Interviewer: The target is an archaeal HicB-like antitoxin of toxin-antitoxin system domain-containing protein.

Target sequence: MNIEMENQLSCNVSIITEKIDDKLVYLARCEELGISDFGDTIEEALKHLKTSLNLLIKYDSSKAEPLKKMQPLFTTRLFL

Starting minibinder: MDEEFEWLVKNYKKALKLARKSGKSSKAIKTVNDSLVRIFKAMKPSFGDVDDEIRKELIELYEEIMKLRKQ

Predicted structure:
């Protein structure tokens, strides 16, 4: 992929779950911008997050800059 | 444009209900509420272009979320 092409935005997403009032809620977070949204399924949470990100970028285009470069996120757990 | 603001109103209502059910202990829900505040602030300069009823409802929901953030 040519990273100098400015036609595709992407982000790293983390998903956590929380049980609220006997229902499981999925919370999706865009790691680059710290924007989160939620849903009753992973797919719904991602769809809502995508909508929220698109709204933010449409009305504040400077927020697109961190999403132009594909930088993968690697995570691990370190035992102390 | 009205569809985007209507979506935001619906999402704010859901987030507010979720925050009230979870109380103040859910950091993840607080993060969702904080995100909606950021999106609201970005869209606020365009509120003059929306139907009066949608604009009023959105402002009321924003104020409710702001109260929860400060607690």
């Amino acid at each position: 992929m040519n990273i100098e092409m400015e036609n595709q935005l992407s982000c790293n997403v983390s998903i956590i779950t929380e049980k609220i009032d006997d229902k499981l809620v999925y919370l999706a977070r865009c790691e680059e911008l710290g924007i989160s949204d939620f849903g009753d399924t992973i797919e719904e949470a991602l769809k809502h997050l995508k909508t929220s990100l698109n709204l933010l970028i449409k009305y504040d285009s400077s927020k697109a800059e961190p999403l132009k470069k594909m930088q993968p996120l690697f995570t691990t757990r370190l035992f102390l | 444009m009205d569809e985007e603001f209507e979506w935001l109103v619906k999402n704010y209502k859901k987030a507010l209900k979720l925050a009230r059910k979870s109380g103040k202990s859910s950091k993840a829900i607080k993060t969702v509420n904080d995100s909606l505040v950021r999106i609201f602030k970005a869209m606020k300069p365009s509120f003059g272009d929306v139907d009066d009823e949608i604009r009023k409802e959105l402002i009321e929901l924003y104020e409710e979320i702001m109260k929860l953030r400060k607690q």

Designer: Every structure and binding outcome here is predicted from modeled complexes, not measured.

Interviewer: The first round changes binder Leu18 to Thr and Ser22 to Glu. What happens?

Designer: Predicted affinity is lower. Leu18, in the first helix, rests against target Ile20, Val25 and Phe38. The shorter, polar threonine loses that hydrophobic patch, a plausible cost, while Glu22 only grazes target Ile20.

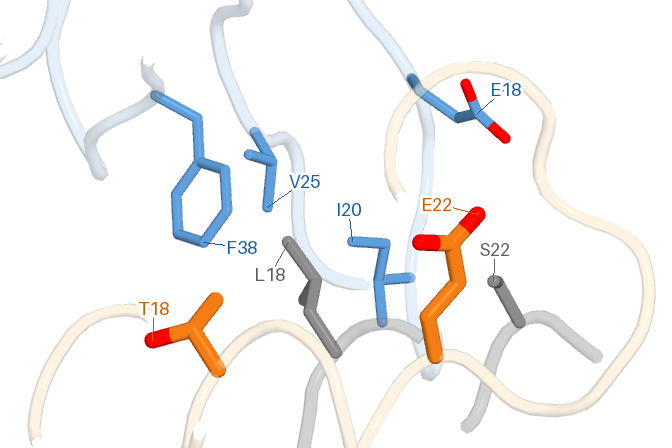
Leu18 to Thr and Ser22 to Glu near target Ile20, Val25 and Phe38, with old side chains gray, new ones orange and target residues blue. Throughout, dashed lines are the polar contacts of just the one model drawn; the text goes by what most predictions agree on, which may be fewer bonds.

Interviewer: What about Arg38 to Thr and Lys41 to Gly, in the second helix?

Designer: The ranking is essentially unchanged, so neither is kept. Thr38 gives up arginine's hydrogen bond to the target's Leu33 backbone but still touches target Ile35. Position 41 makes no lasting contact either way.

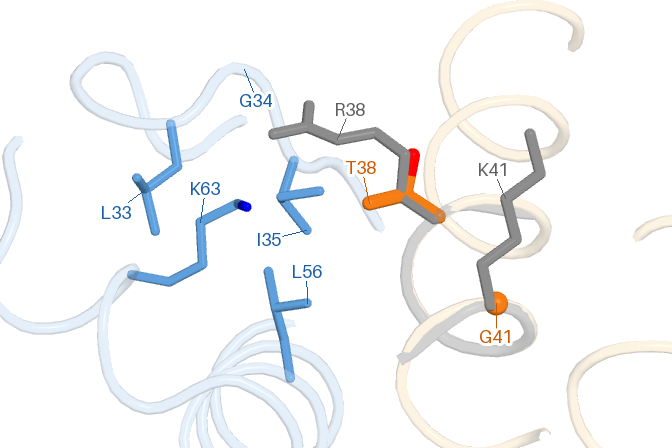
Arg38 to Thr and Lys41 to Gly, with target Leu33, Gly34 and Ile35.

Interviewer: And Ser26 to His with Ile39 to Phe?

Designer: That ranks lower. His26, in a loop, preserves the hydrogen bond to target Glu18. Phe39 reaches beyond target Ser52 to Leu55 and Leu56, but binder Trp7 and Ala42 lose contacts, so the ring may displace its neighbors.

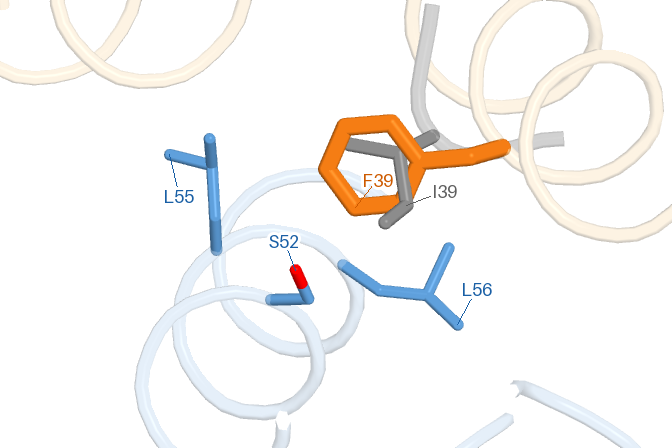
Ile39 to Phe beside target Ser52, Leu55 and Leu56.

Interviewer: How do Val32 to Glu and Ala42 to Ile fare?

Designer: They bring a large predicted loss. Val32 lies over the target's strand at Ser36, Asp37 and Phe38. Glutamate adds hydrogen bonds there but puts negative charge beside Asp37, which may outweigh them. Ile42 extends from target Tyr59 to Leu56 and Asp60, and its bulk could also cost.

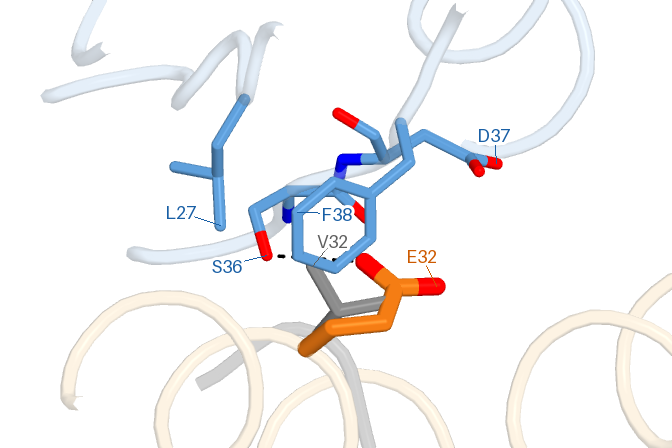
Val32 to Glu, with target Ser36, Asp37 and Phe38.

Interviewer: Next come Glu4 to Thr and Ile29 to Ala.

Designer: Predicted affinity holds about level, and the starting design stays. Thr4 drops the salt bridge to target Lys58 and hydrogen bond to Tyr59, while Ala29 leaves target Ile20. A new bond from the binder's Ala28 backbone to target Glu18 might partly compensate.

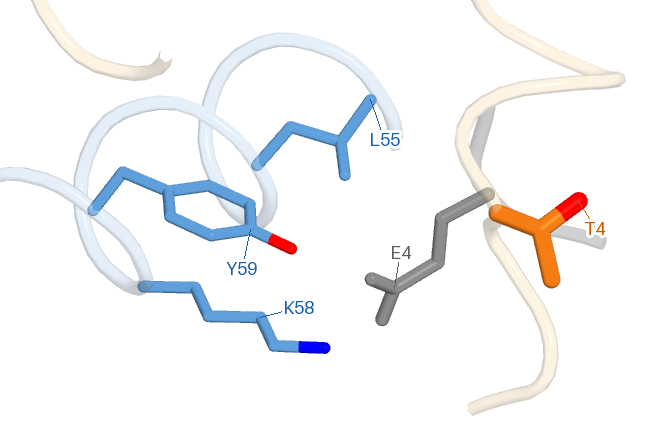
Glu4 to Thr near target Leu55, Lys58 and Tyr59.

Interviewer: What follows from Ser35 to Phe and Ala42 to Asn?

Designer: The design ranks far lower. Ser35 normally hydrogen-bonds to the target's Ser36 backbone, and Ala42 touches target Tyr59. The mutant cannot be placed reliably, so crowding by the larger side chains is only a guess.

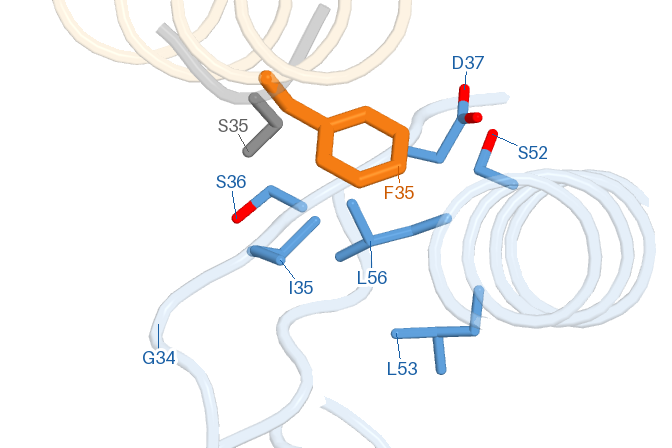
Ser35 to Phe, with target Ile35, Ser36 and Asp37.

Interviewer: And Glu4 to Asp with Ser22 to Gln?

Designer: Predicted affinity is higher, making this the working design. The shorter Asp4 retains the salt bridge to target Lys58 and the bond to Tyr59, and now nestles against Tyr59 too. Gln22 still touches target Ile20. These modest differences do not reveal which mutation helps.

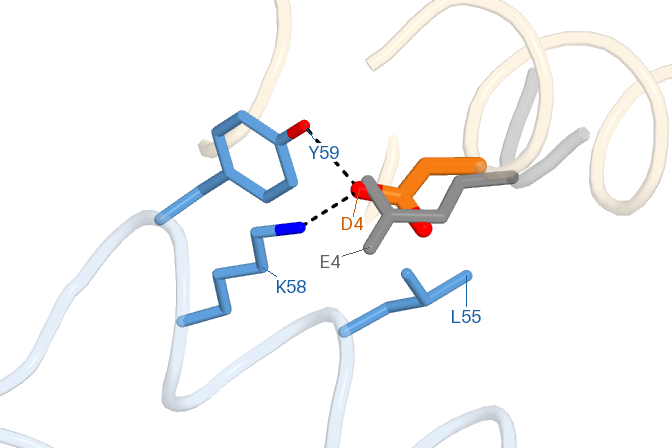
Glu4 to Asp beside target Leu55, Lys58 and Tyr59.

Interviewer: From there, what about Phe5 to Pro and Val32 to Tyr?

Designer: It is a predicted loss. Pro5 gives up phenylalanine's contact with target Tyr59 and may disturb the first helix. Tyr32 stays on target Asp37 and Phe38 but leaves Ser36, perhaps fitting the strand less closely than valine.

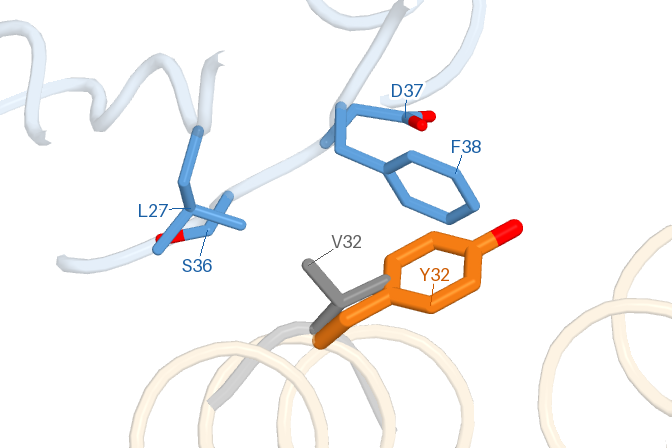
Val32 to Tyr, with target Ser36, Asp37 and Phe38.

Interviewer: How about Asn11 to Lys and Lys70 to Ala?

Designer: This ranks higher, and both join the working design. Asn11 hydrogen-bonds to target Asp37, whereas lysine forms a salt bridge with it, bonds to target His48 and touches Phe38. That complementary charge is the likelier contributor, since position 70, in the third helix, has no stable target contact.

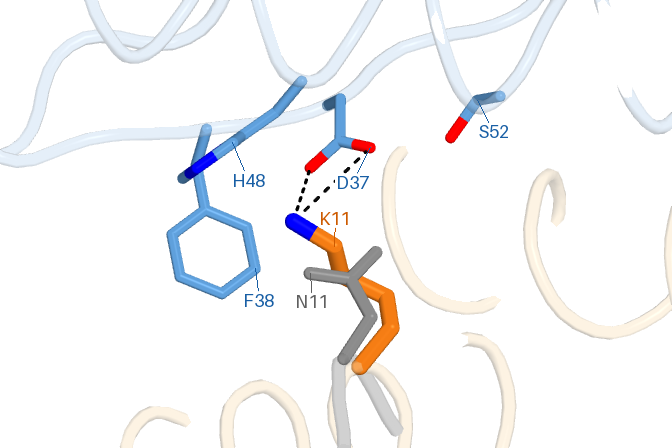
Asn11 to Lys among target Asp37, Phe38 and His48.

Interviewer: What do Asp4 to Ser and Lys21 to Glu do?

Designer: Predicted affinity is much lower. Ser4 loses the links to target Lys58 and Tyr59, and Glu21 replaces a positive charge with a negative one beside target Asp21. Threonine at position 4 was tolerated earlier, so the missing salt bridge may not explain everything.

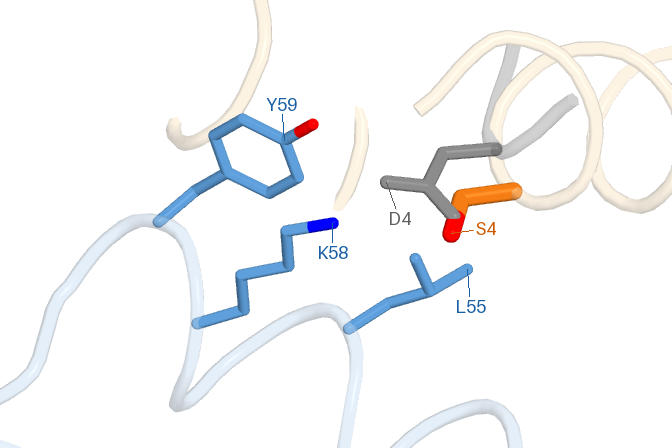
Asp4 to Ser near target Leu55, Lys58 and Tyr59.

Interviewer: And Asp4 to Glu with Ser35 to Ala?

Designer: The predicted loss is large. Glu4 keeps its bonds to target Lys58 and Tyr59, though binder Phe5 slips off Tyr59. Alanine lacks the hydroxyl that bonds to the target's Ser36 backbone, making position 35 my main suspect.

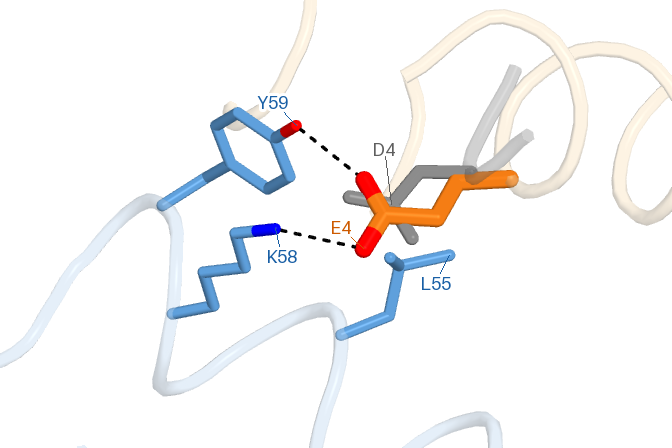
Asp4 to Glu, with target Leu55, Lys58 and Tyr59.

Interviewer: What happens with Lys21 to Glu and Ala42 to Arg?

Designer: The pair ranks lower. Glu21 again faces target Asp21. Arg42 keeps alanine's contact with target Tyr59 and gains a salt bridge to Asp60, but approaches the target's positive Lys63. Its size or charge may be unsuitable there.

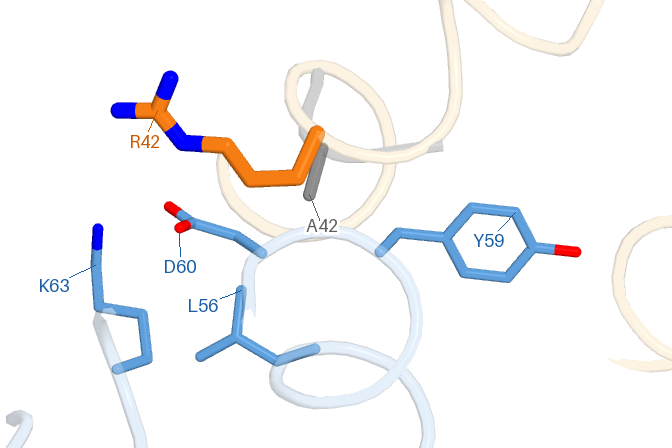
Ala42 to Arg among target Tyr59, Asp60 and Lys63.

Interviewer: And Lys21 to Arg with Ile39 to Lys?

Designer: Predicted affinity is lower. Arg21 forms a salt bridge with target Asp21, and Lys39, still against target Ser52, forms one with Asp37. However, binder Val32 and Ala42 lose contacts, suggesting that a charge replacing isoleucine unsettles the second helix's fit.

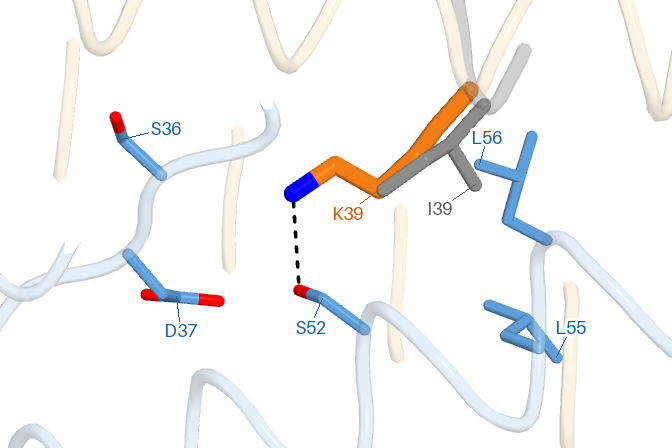
Ile39 to Lys near target Asp37 and Ser52.

Interviewer: What about Lys14 to Ala and Lys21 to Asp?

Designer: A predicted gain makes this the working design. Ala14 still touches target Phe38, while binder Lys11 shifts to bond with target Thr51 and the His48 backbone. Trimming Lys14 may allow that shift. Binder Asp21 sits near target Asp21, so the contacts do not explain any benefit there, and repulsion alone is a doubtful explanation for the Glu21 rounds.

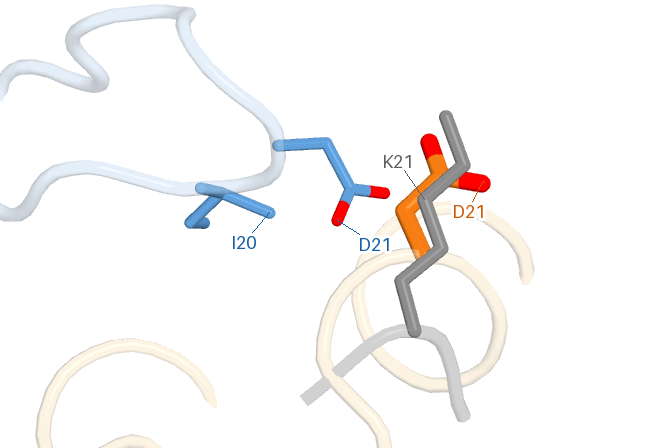
Lys21 to Asp beside target Ile20 and Asp21.

Interviewer: How do Ser35 to Asn and Arg38 to Phe compare?

Designer: They rank much lower. Asn35 loses the bond to the target's Ser36 backbone, and binder Phe38 cannot make arginine's bonds to the backbone of target Leu33 and Gly34. Lys11 also loses its new contacts. Since threonine at 38 was tolerated, I suspect position 35 or the ring's bulk.

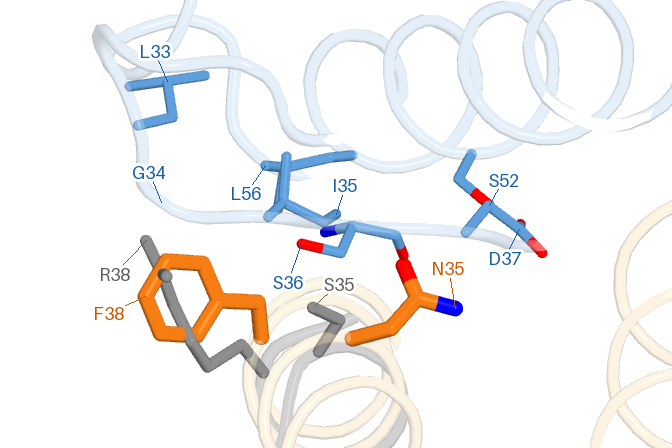
Ser35 to Asn and Arg38 to Phe, with target Leu33, Gly34, Ile35 and Ser36.

Interviewer: And Ser35 to His with Arg38 to Trp?

Designer: Predicted affinity is far lower. His35 keeps the bond to target Ser36 and adds one to Ser52, but Trp38 loses arginine's backbone bonds, and Lys11 again leaves target Thr51. Hydrogen bonding at 35 is apparently not enough, and these rings may be too large.

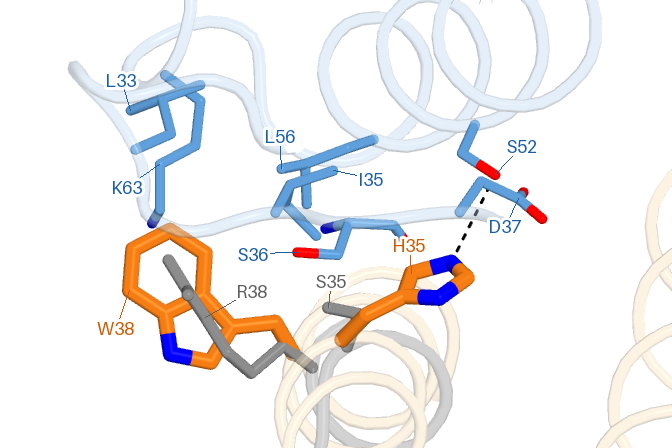
Ser35 to His and Arg38 to Trp, with target Leu33, Ile35, Ser36 and Ser52.

Interviewer: Which design comes out best overall?

Designer: The working design, which ranks far higher than the start and has a confidently predicted interface. It carries Asp4, Lys11, Ala14, Asp21, Gln22 and Ala70.

Final sequence: MDEDFEWLVKKYKAALKLARDQGKSSKAIKTVNDSLVRIFKAMKPSFGDVDDEIRKELIELYEEIMKLRAQ

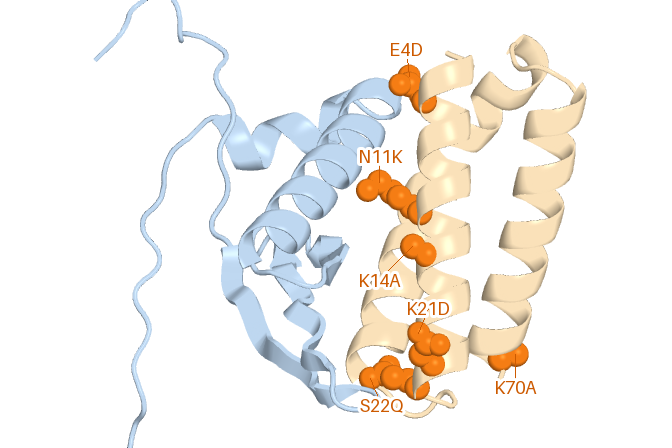
The final complex, with the target pale blue, the binder pale orange and side chains differing from the start as orange spheres.

Interviewer: What does this target want from a binder?

Designer: Mutations came in pairs, so individual preferences are inferences. In the binder's first helix, the predictions favor aspartate at 4 facing target Lys58 and Tyr59, lysine at 11 pairing with target Asp37, a small residue at 14, and leucine at 18 covering target Ile20, Val25 and Phe38.

In the second helix, they favor compact hydrophobic residues: Val32 over the target's strand, Ile39 against target Ser52 and Ala42 against target Tyr59. Ser35, small and able to bond to the target's backbone, looks especially worth keeping, as every round replacing it brings a large predicted loss. They disfavor proline at 5, aromatic rings at 38, and extra bulk or charge at 32, 39 and 42, even when that adds a hydrogen bond or salt bridge.